The target was the probable 3-mercaptopyruvate sulfurtransferase (tum1) of Schizosaccharomyces pombe.

Target sequence: MFSVGKKISFILPIKGVLQKLKDNAQKTVLLDATWYLPTDTKNGKKEYLESRLPGAQYFDIDEAKDHKNPLPHMLPPADEFASYVGKLGIDRNTNVIIYDRKGFFSSPRVFWTFKVFGHEHVFLFPNAFNAWKTEGLELETGEPRTPKPVVYEGAKLNKDLVASFDDIVKVIESPDAAGVHIVDARAHERFLGNVPESRPGLASGHIPTSINIPFTETTAAGITAPKPEEDLEKVFSSHGLTDKSVPIITSCGSGVTASVLFAALKECGFKDVRVYDESWSGYGKRANEDSSLLATGP

Starting minibinder, 80 residues: DKYVRIRISGVDPELLRKFAELVIRIAEKYGVKVEIYVDGDTIEITLRGLSEDTAEWLIFYLRWLAYELGIKVEVEFRKE

All structures and binding effects described here were computed predictions, not measurements.

## Trial 1: D53Y

The replacement D53Y, in binder helix 2, left predicted affinity about the same. Asp53 had no stable partner, whereas Tyr53 formed a hydrogen bond with target Asn127 and lay against Asn130. Elsewhere, binder Trp57 exchanged target Ile223 for Thr224, and binder Leu69 lost target Val195. The new contacts brought no net benefit, so the starting design remained the reference for the next comparison.

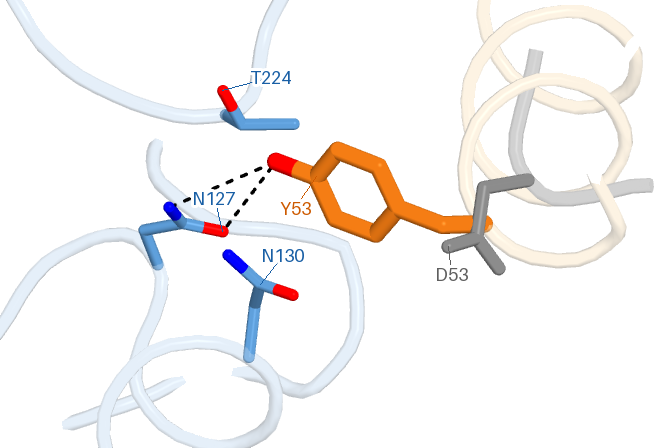
D53Y, with the old side chain in gray, the new one in orange, and target Asn127, Asn130 and Thr224 in blue. These views use one predicted model apiece and draw its polar contacts as dashes; the description keeps to bonds found in a majority of the models.

## Trial 2: Y67L

Y67L, also in helix 2, was predicted to impair binding. Tyr67 had covered Leu37, Pro38 and Thr39 of a target loop. Leucine retained the nonpolar partners but missed Thr39, and binder Tyr61 lost target Thr216. The long aromatic side chain probably spanned this loop better, and Tyr67 was retained.

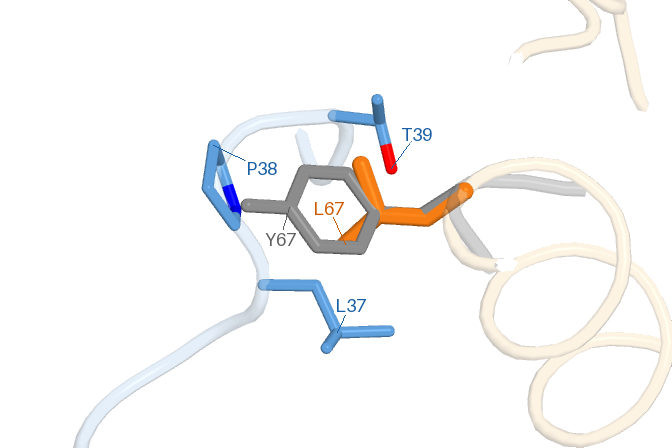
Y67L beside target Leu37, Pro38 and Thr39.

## Trial 3: V32I

With the loop replacement V32I, predicted affinity was slightly higher. Neither side chain engaged the target, so any effect was presumably indirect. Binder Trp57 gained target Thr224, while binder Glu68 lost target Arg186. This variant became the reference.

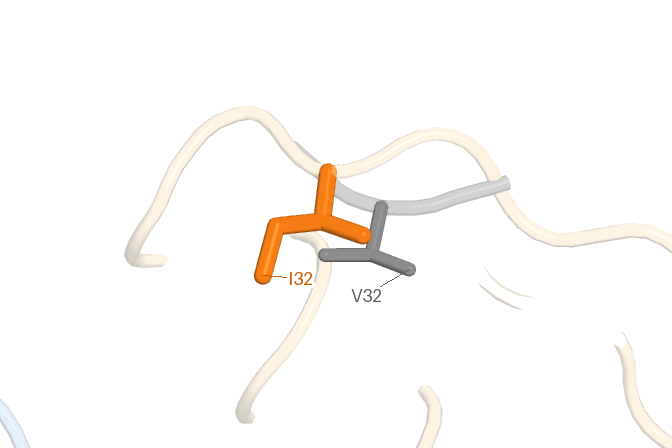
V32I in a binder loop.

## Trial 4: D53Q and W57N

Together, D53Q and W57N in helix 2 were expected to reduce affinity. Gln53 settled against target Asn130, which aspartate had only grazed. Asn57, however, kept only Thr224 from the target patch of Ala221, Gly222 and Thr224 that tryptophan had covered. Losing a broad ring over these small residues was a plausible cause, although the replacements were not tested separately. Neither was kept.

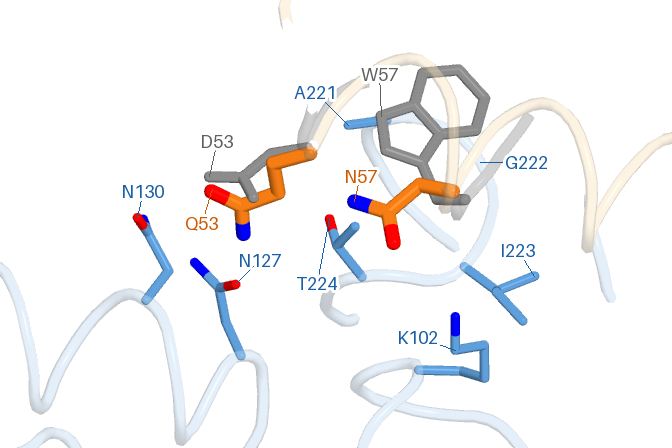
D53Q and W57N with nearby target residues, including Asn130, Ala221, Gly222 and Thr224.

## Trial 5: L22E, I32V and T54L

A variant combining L22E in helix 1, the loop reversion I32V and T54L in helix 2 was predicted to bind better. None of these positions made a lasting target contact before or after. Binder Glu68 gained close packing against target Arg190, and binder Trp57 lost target Thr224, but these shifts did not reveal which replacement mattered. All three entered the reference.

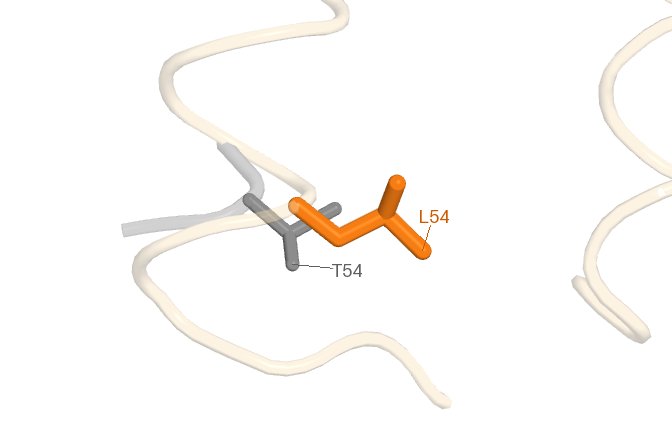
T54L in binder helix 2.

## Trial 6: G40N

G40N, in a loop, made no appreciable difference to predicted binding. Neither residue engaged the target. Some packing was lost elsewhere, including that between binder Trp64 and target Leu37, without evident cost. The reference kept Gly40.

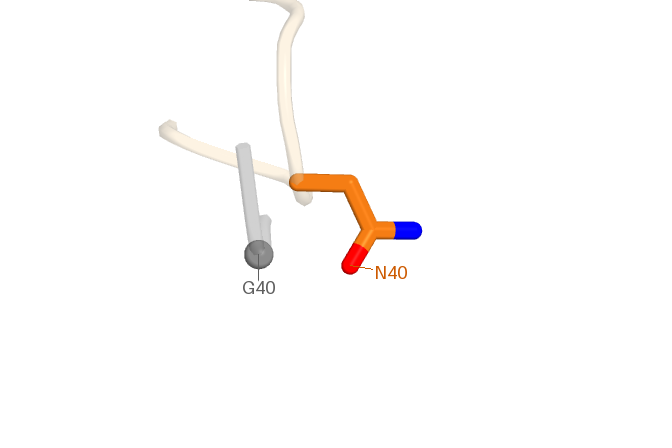
G40N in a binder loop.

## Trial 7: E44T, T46V and L69M

Predicted affinity was essentially unchanged by E44T and T46V in strand 3 together with L69M in helix 2. The strand positions lay outside the interface. Leu69 had rested against target Glu189, and Met69 met Val195 instead, apparently an even exchange. None was carried forward.

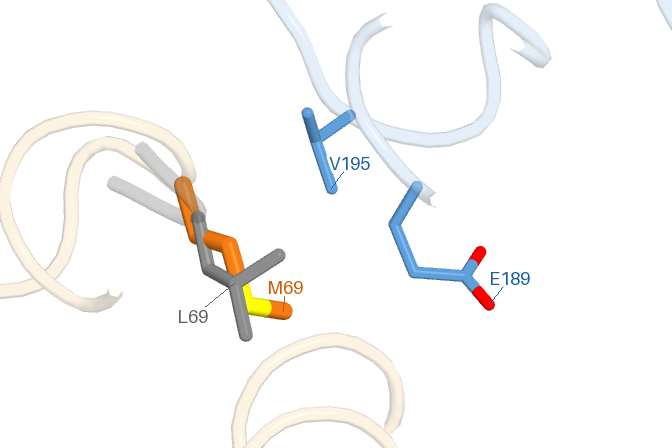
L69M near target Glu189 and Val195.

## Trial 8: Y30F

With Y30F in helix 1, the design was about as likely to bind, by the model. Tyr30 had only brushed target Ala221, whereas phenylalanine, lacking the hydroxyl, fitted against Ala221 and Gly222. Binder Trp64 meanwhile lost target Arg186, which may have offset the closer fit. The reference was unchanged.

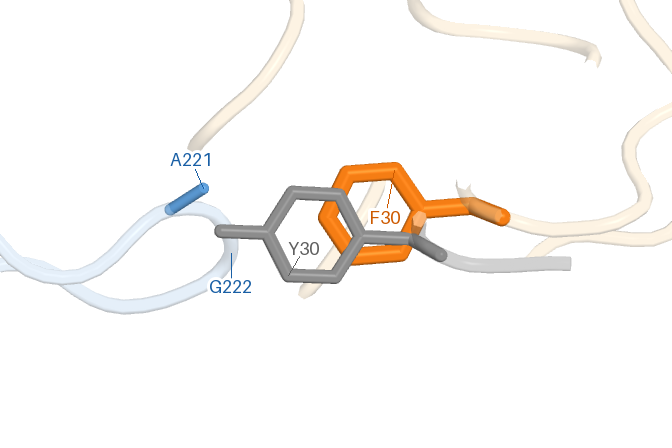
Y30F beside target Ala221 and Gly222.

## Trial 9: K18R, K29R and L54T

K18R and K29R in helix 1, combined with L54T in helix 2, were predicted to impair binding slightly. Arg18 preserved lysine's packing and salt bridge with target Glu189, and positions 29 and 54 had no stable target partners in either form. The contacts did not explain the small decline, and the set was discarded.

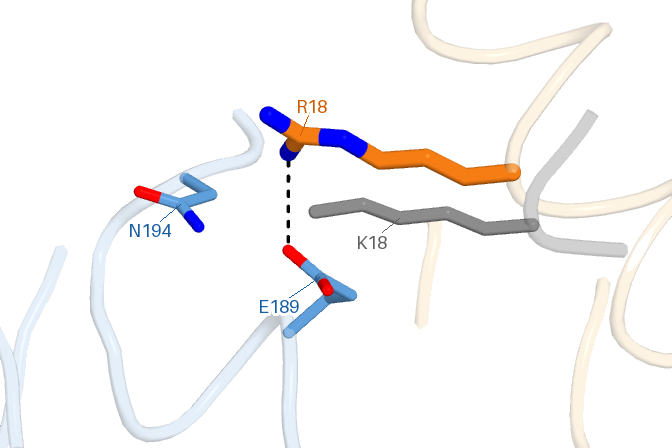
K18R with target Glu189 and Asn194.

## Trial 10: K29L and V32I

Pairing K29L in helix 1 with the loop replacement V32I had little effect on predicted affinity. Neither position engaged the target, although binder Trp57 gained a hydrogen bond to the backbone of target Ala220. The small advantage of Ile32 in trial 3 did not reappear in this setting, and neither replacement was adopted.

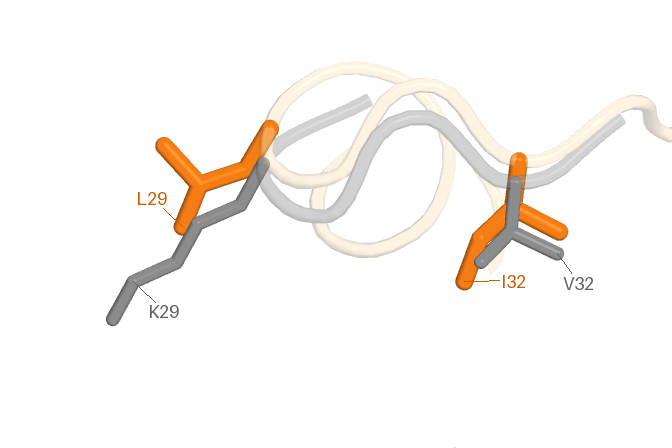
K29L and V32I on the binder.

## Trial 11: D39E, T42K and L54E

D39E in strand 2, T42K in strand 3 and L54E in helix 2 were together expected to enhance affinity slightly. None of the old or new side chains held a target contact, though binder Leu15 now reached target Glu189. The benefit seemed indirect and could not be assigned to one replacement. This design became the reference.

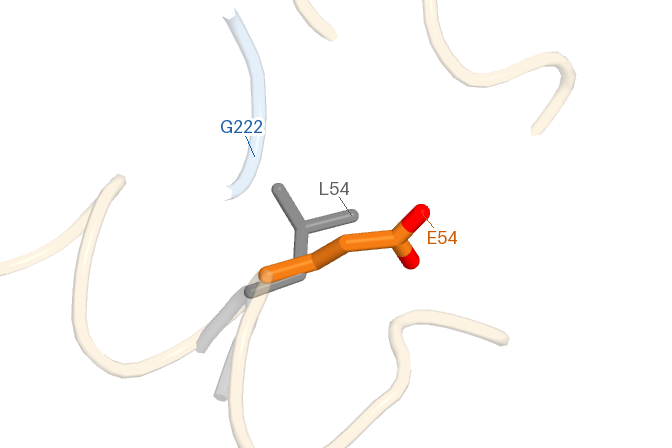
L54E with target Gly222.

## Trial 12: K18D

Predicted affinity was lower after K18D in helix 1. Lys18 had lain along target Glu189 and formed a salt bridge with it. Aspartate instead put a negative charge near that carboxylate, and binder Leu15 also lost its contact with Glu189. Turning an attraction into a repulsion probably accounted for the decline, and Lys18 stayed.

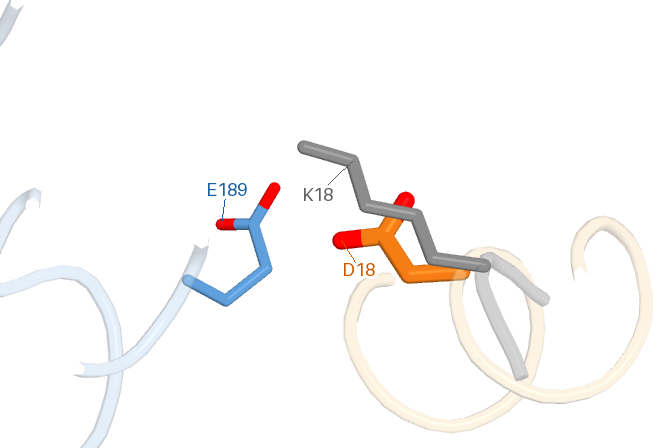
K18D beside target Glu189.

## Trial 13: D12N, K33E and L69M

The combination of D12N in a loop, K33E in strand 2 and L69M in helix 2 was predicted to bind about as well as the reference. Position 12 still only skimmed target Asn194, and position 33 remained out of contact. Met69 lightly touched target Glu189 and Val195, where leucine had sat against Glu189. Binder Lys29 and Tyr30 gained contacts with target Ala221, but binder Tyr67 lost target Pro38. The variant was set aside.

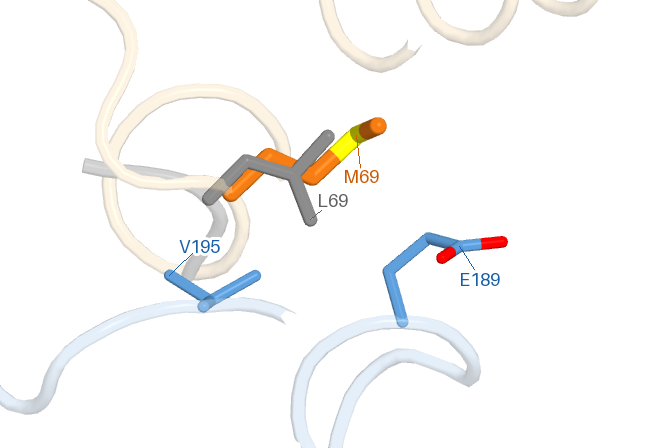
L69M with target Glu189 and Val195.

## Trial 14: D12N, D53Y and L69M

When D12N and L69M were combined with D53Y, the design was predicted to bind slightly better. Asn12 lost the marginal contact with target Asn194, and Met69 again lay loosely by target Glu189 and Val195. Where Asp53 had grazed target Asn130 and Gly222, Tyr53 hydrogen-bonded to Asn127 and rested against Asn130 and Thr224.

Comparison with trial 13 suggested a contribution from tyrosine, which offers both a ring for packing and a polar tip. However, that trial also contained K33E, and D53Y alone had been neutral in trial 1, so the credit remained uncertain. All three replacements joined the reference.

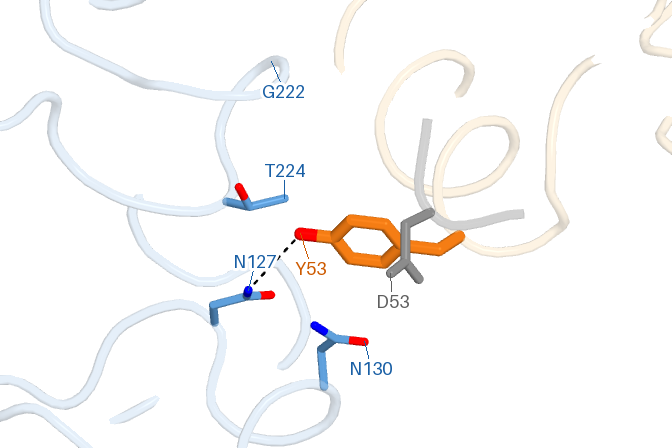
D53Y among target Asn127, Asn130, Gly222 and Thr224.

## Trial 15: V11M and E44T

V11M in a loop and E44T in strand 3 left predicted binding much as it was. Both positions stayed clear of the interface, and binder Leu15 lost target Val195 without a noticeable penalty. Neither replacement was retained.

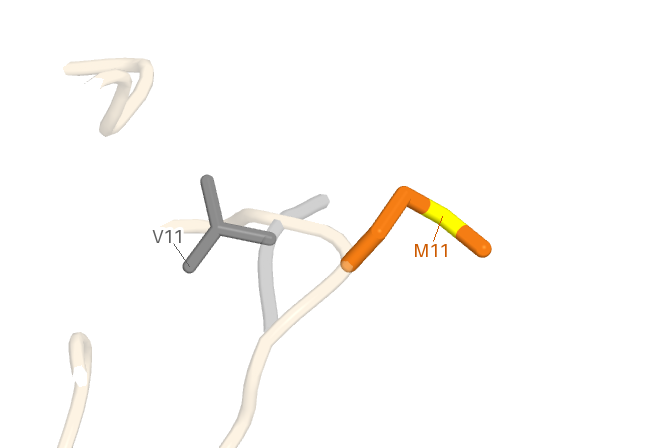
V11M in a binder loop.

## Trial 16: G40N

Tested on the newer reference, G40N again left predicted affinity about level. The loop residue still had no target partner, although binder Glu68 lost its packing against target Arg190. Gly40 remained.

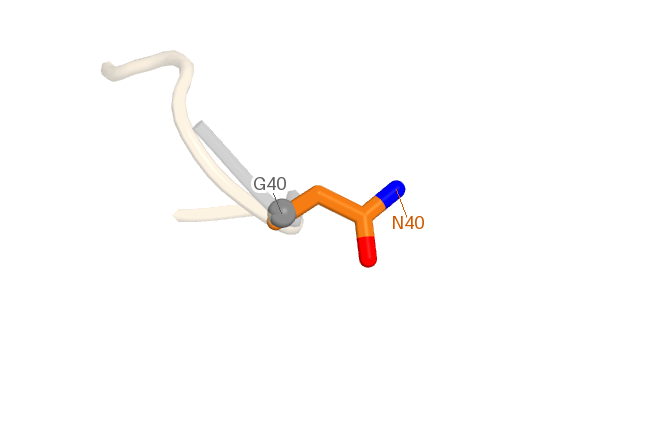
The binder loop replacement G40N.

## Trial 17: E56D and V75I

E56D in helix 2 and V75I in strand 4 were expected neither to enhance nor to reduce affinity appreciably. Asp56 formed a salt bridge with target Lys102, which Glu56 had scarcely reached, while position 75 stayed outside the interface. The cost of removing water from charged groups may have cancelled the new attraction. The reference stood.

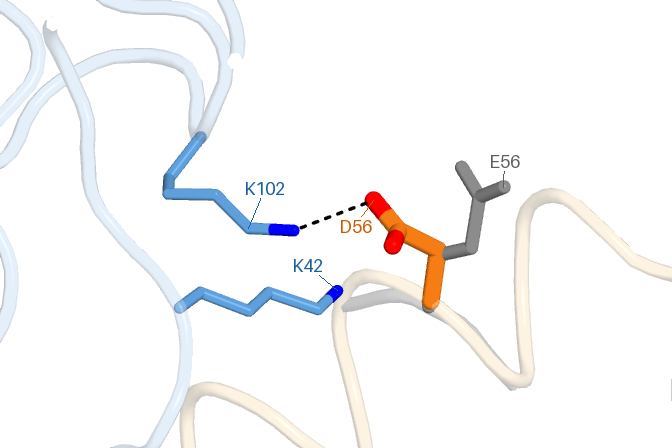
E56D with target Lys42 and Lys102.

## Trial 18: Y30T, Y67T and G70L

With Y30T in helix 1, Y67T in helix 2 and G70L in the following loop, the design was far less likely to bind, by the model. Thr30 lost tyrosine's faint contacts with target Ala221 and Gly222. Thr67 touched and hydrogen-bonded to target Thr39 but left Leu37 and Pro38 behind. Leu70 reached target Pro196 and Ser198, where glycine had only brushed Val195.

Binder Trp57 also moved from target Ala221 and Gly222 to Arg101 and Lys102, suggesting a wider rearrangement. A cost from losing Tyr67 would agree with trial 2, but the large decline could not be attributed to one replacement. All three were rejected.

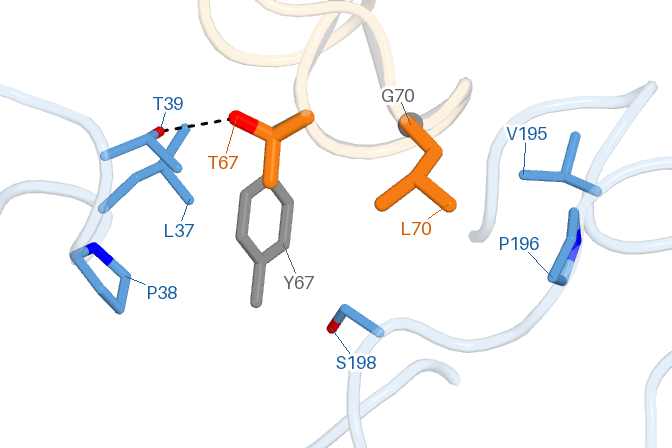
Y67T and G70L with target Leu37, Pro38, Thr39, Val195, Pro196 and Ser198.

## The final design

The best design overall came from trial 14: DKYVRIRISGVNPELLRKFAEEVIRIAEKYGVKVEIYVEGDKIEITLRGLSEYEAEWLIFYLRWLAYEMGIKVEVEFRKE

It differed from the start by D12N, L22E, D39E, T42K, D53Y, T54E and L69M. Its predicted affinity was far higher than that of the starting design, and its interface was modeled with confidence.

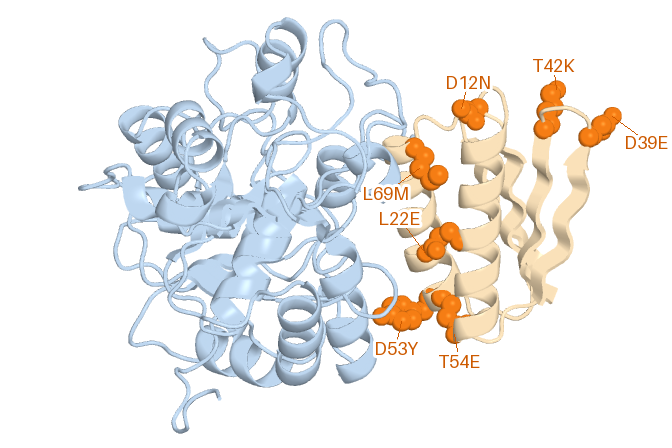
The final complex, with the target in pale blue, the binder in pale orange and the side chains that differ from the start as orange spheres.

## What the predictions favored

The favored designs presented an aromatic face along helix 2. In the final model, binder Trp57 covered target Ala221, Gly222 and Thr224, and binder Tyr67 spanned target Leu37, Pro38 and Thr39. Variants with smaller side chains at either position were predicted to bind worse, although only position 67 was tested alone. Binder Tyr53 extended this face to target Asn127 and Asn130, with at most a modest benefit.

The middle of the face was never varied, so its importance rested on contacts alone. Binder Phe60 met target Tyr36, Lys102, Phe105 and Ile223; binder Tyr61 met target Thr216; and binder Trp64 lay among target Leu37, Arg186, Ala187, Phe215 and Thr216.

Complementary charges bordered these rings. Binder Lys18 paired with target Glu189, next to the nonpolar contact of binder Leu15 with target Val195. Binder Glu68 paired with target Arg190 and hydrogen-bonded to the Ala187 backbone, while binder Arg63 lay against target Asp40.

Overall, the predictions favored keeping large aromatic side chains at binder positions 57, 60, 61, 64 and 67, a positive charge at 18 and a negative one at 68, with further gains coming largely from replacements outside the interface. They argued against placing an acidic side chain at 18, shrinking the rings at 57 or 67, or assuming that an added hydrogen bond or salt bridge would by itself improve binding.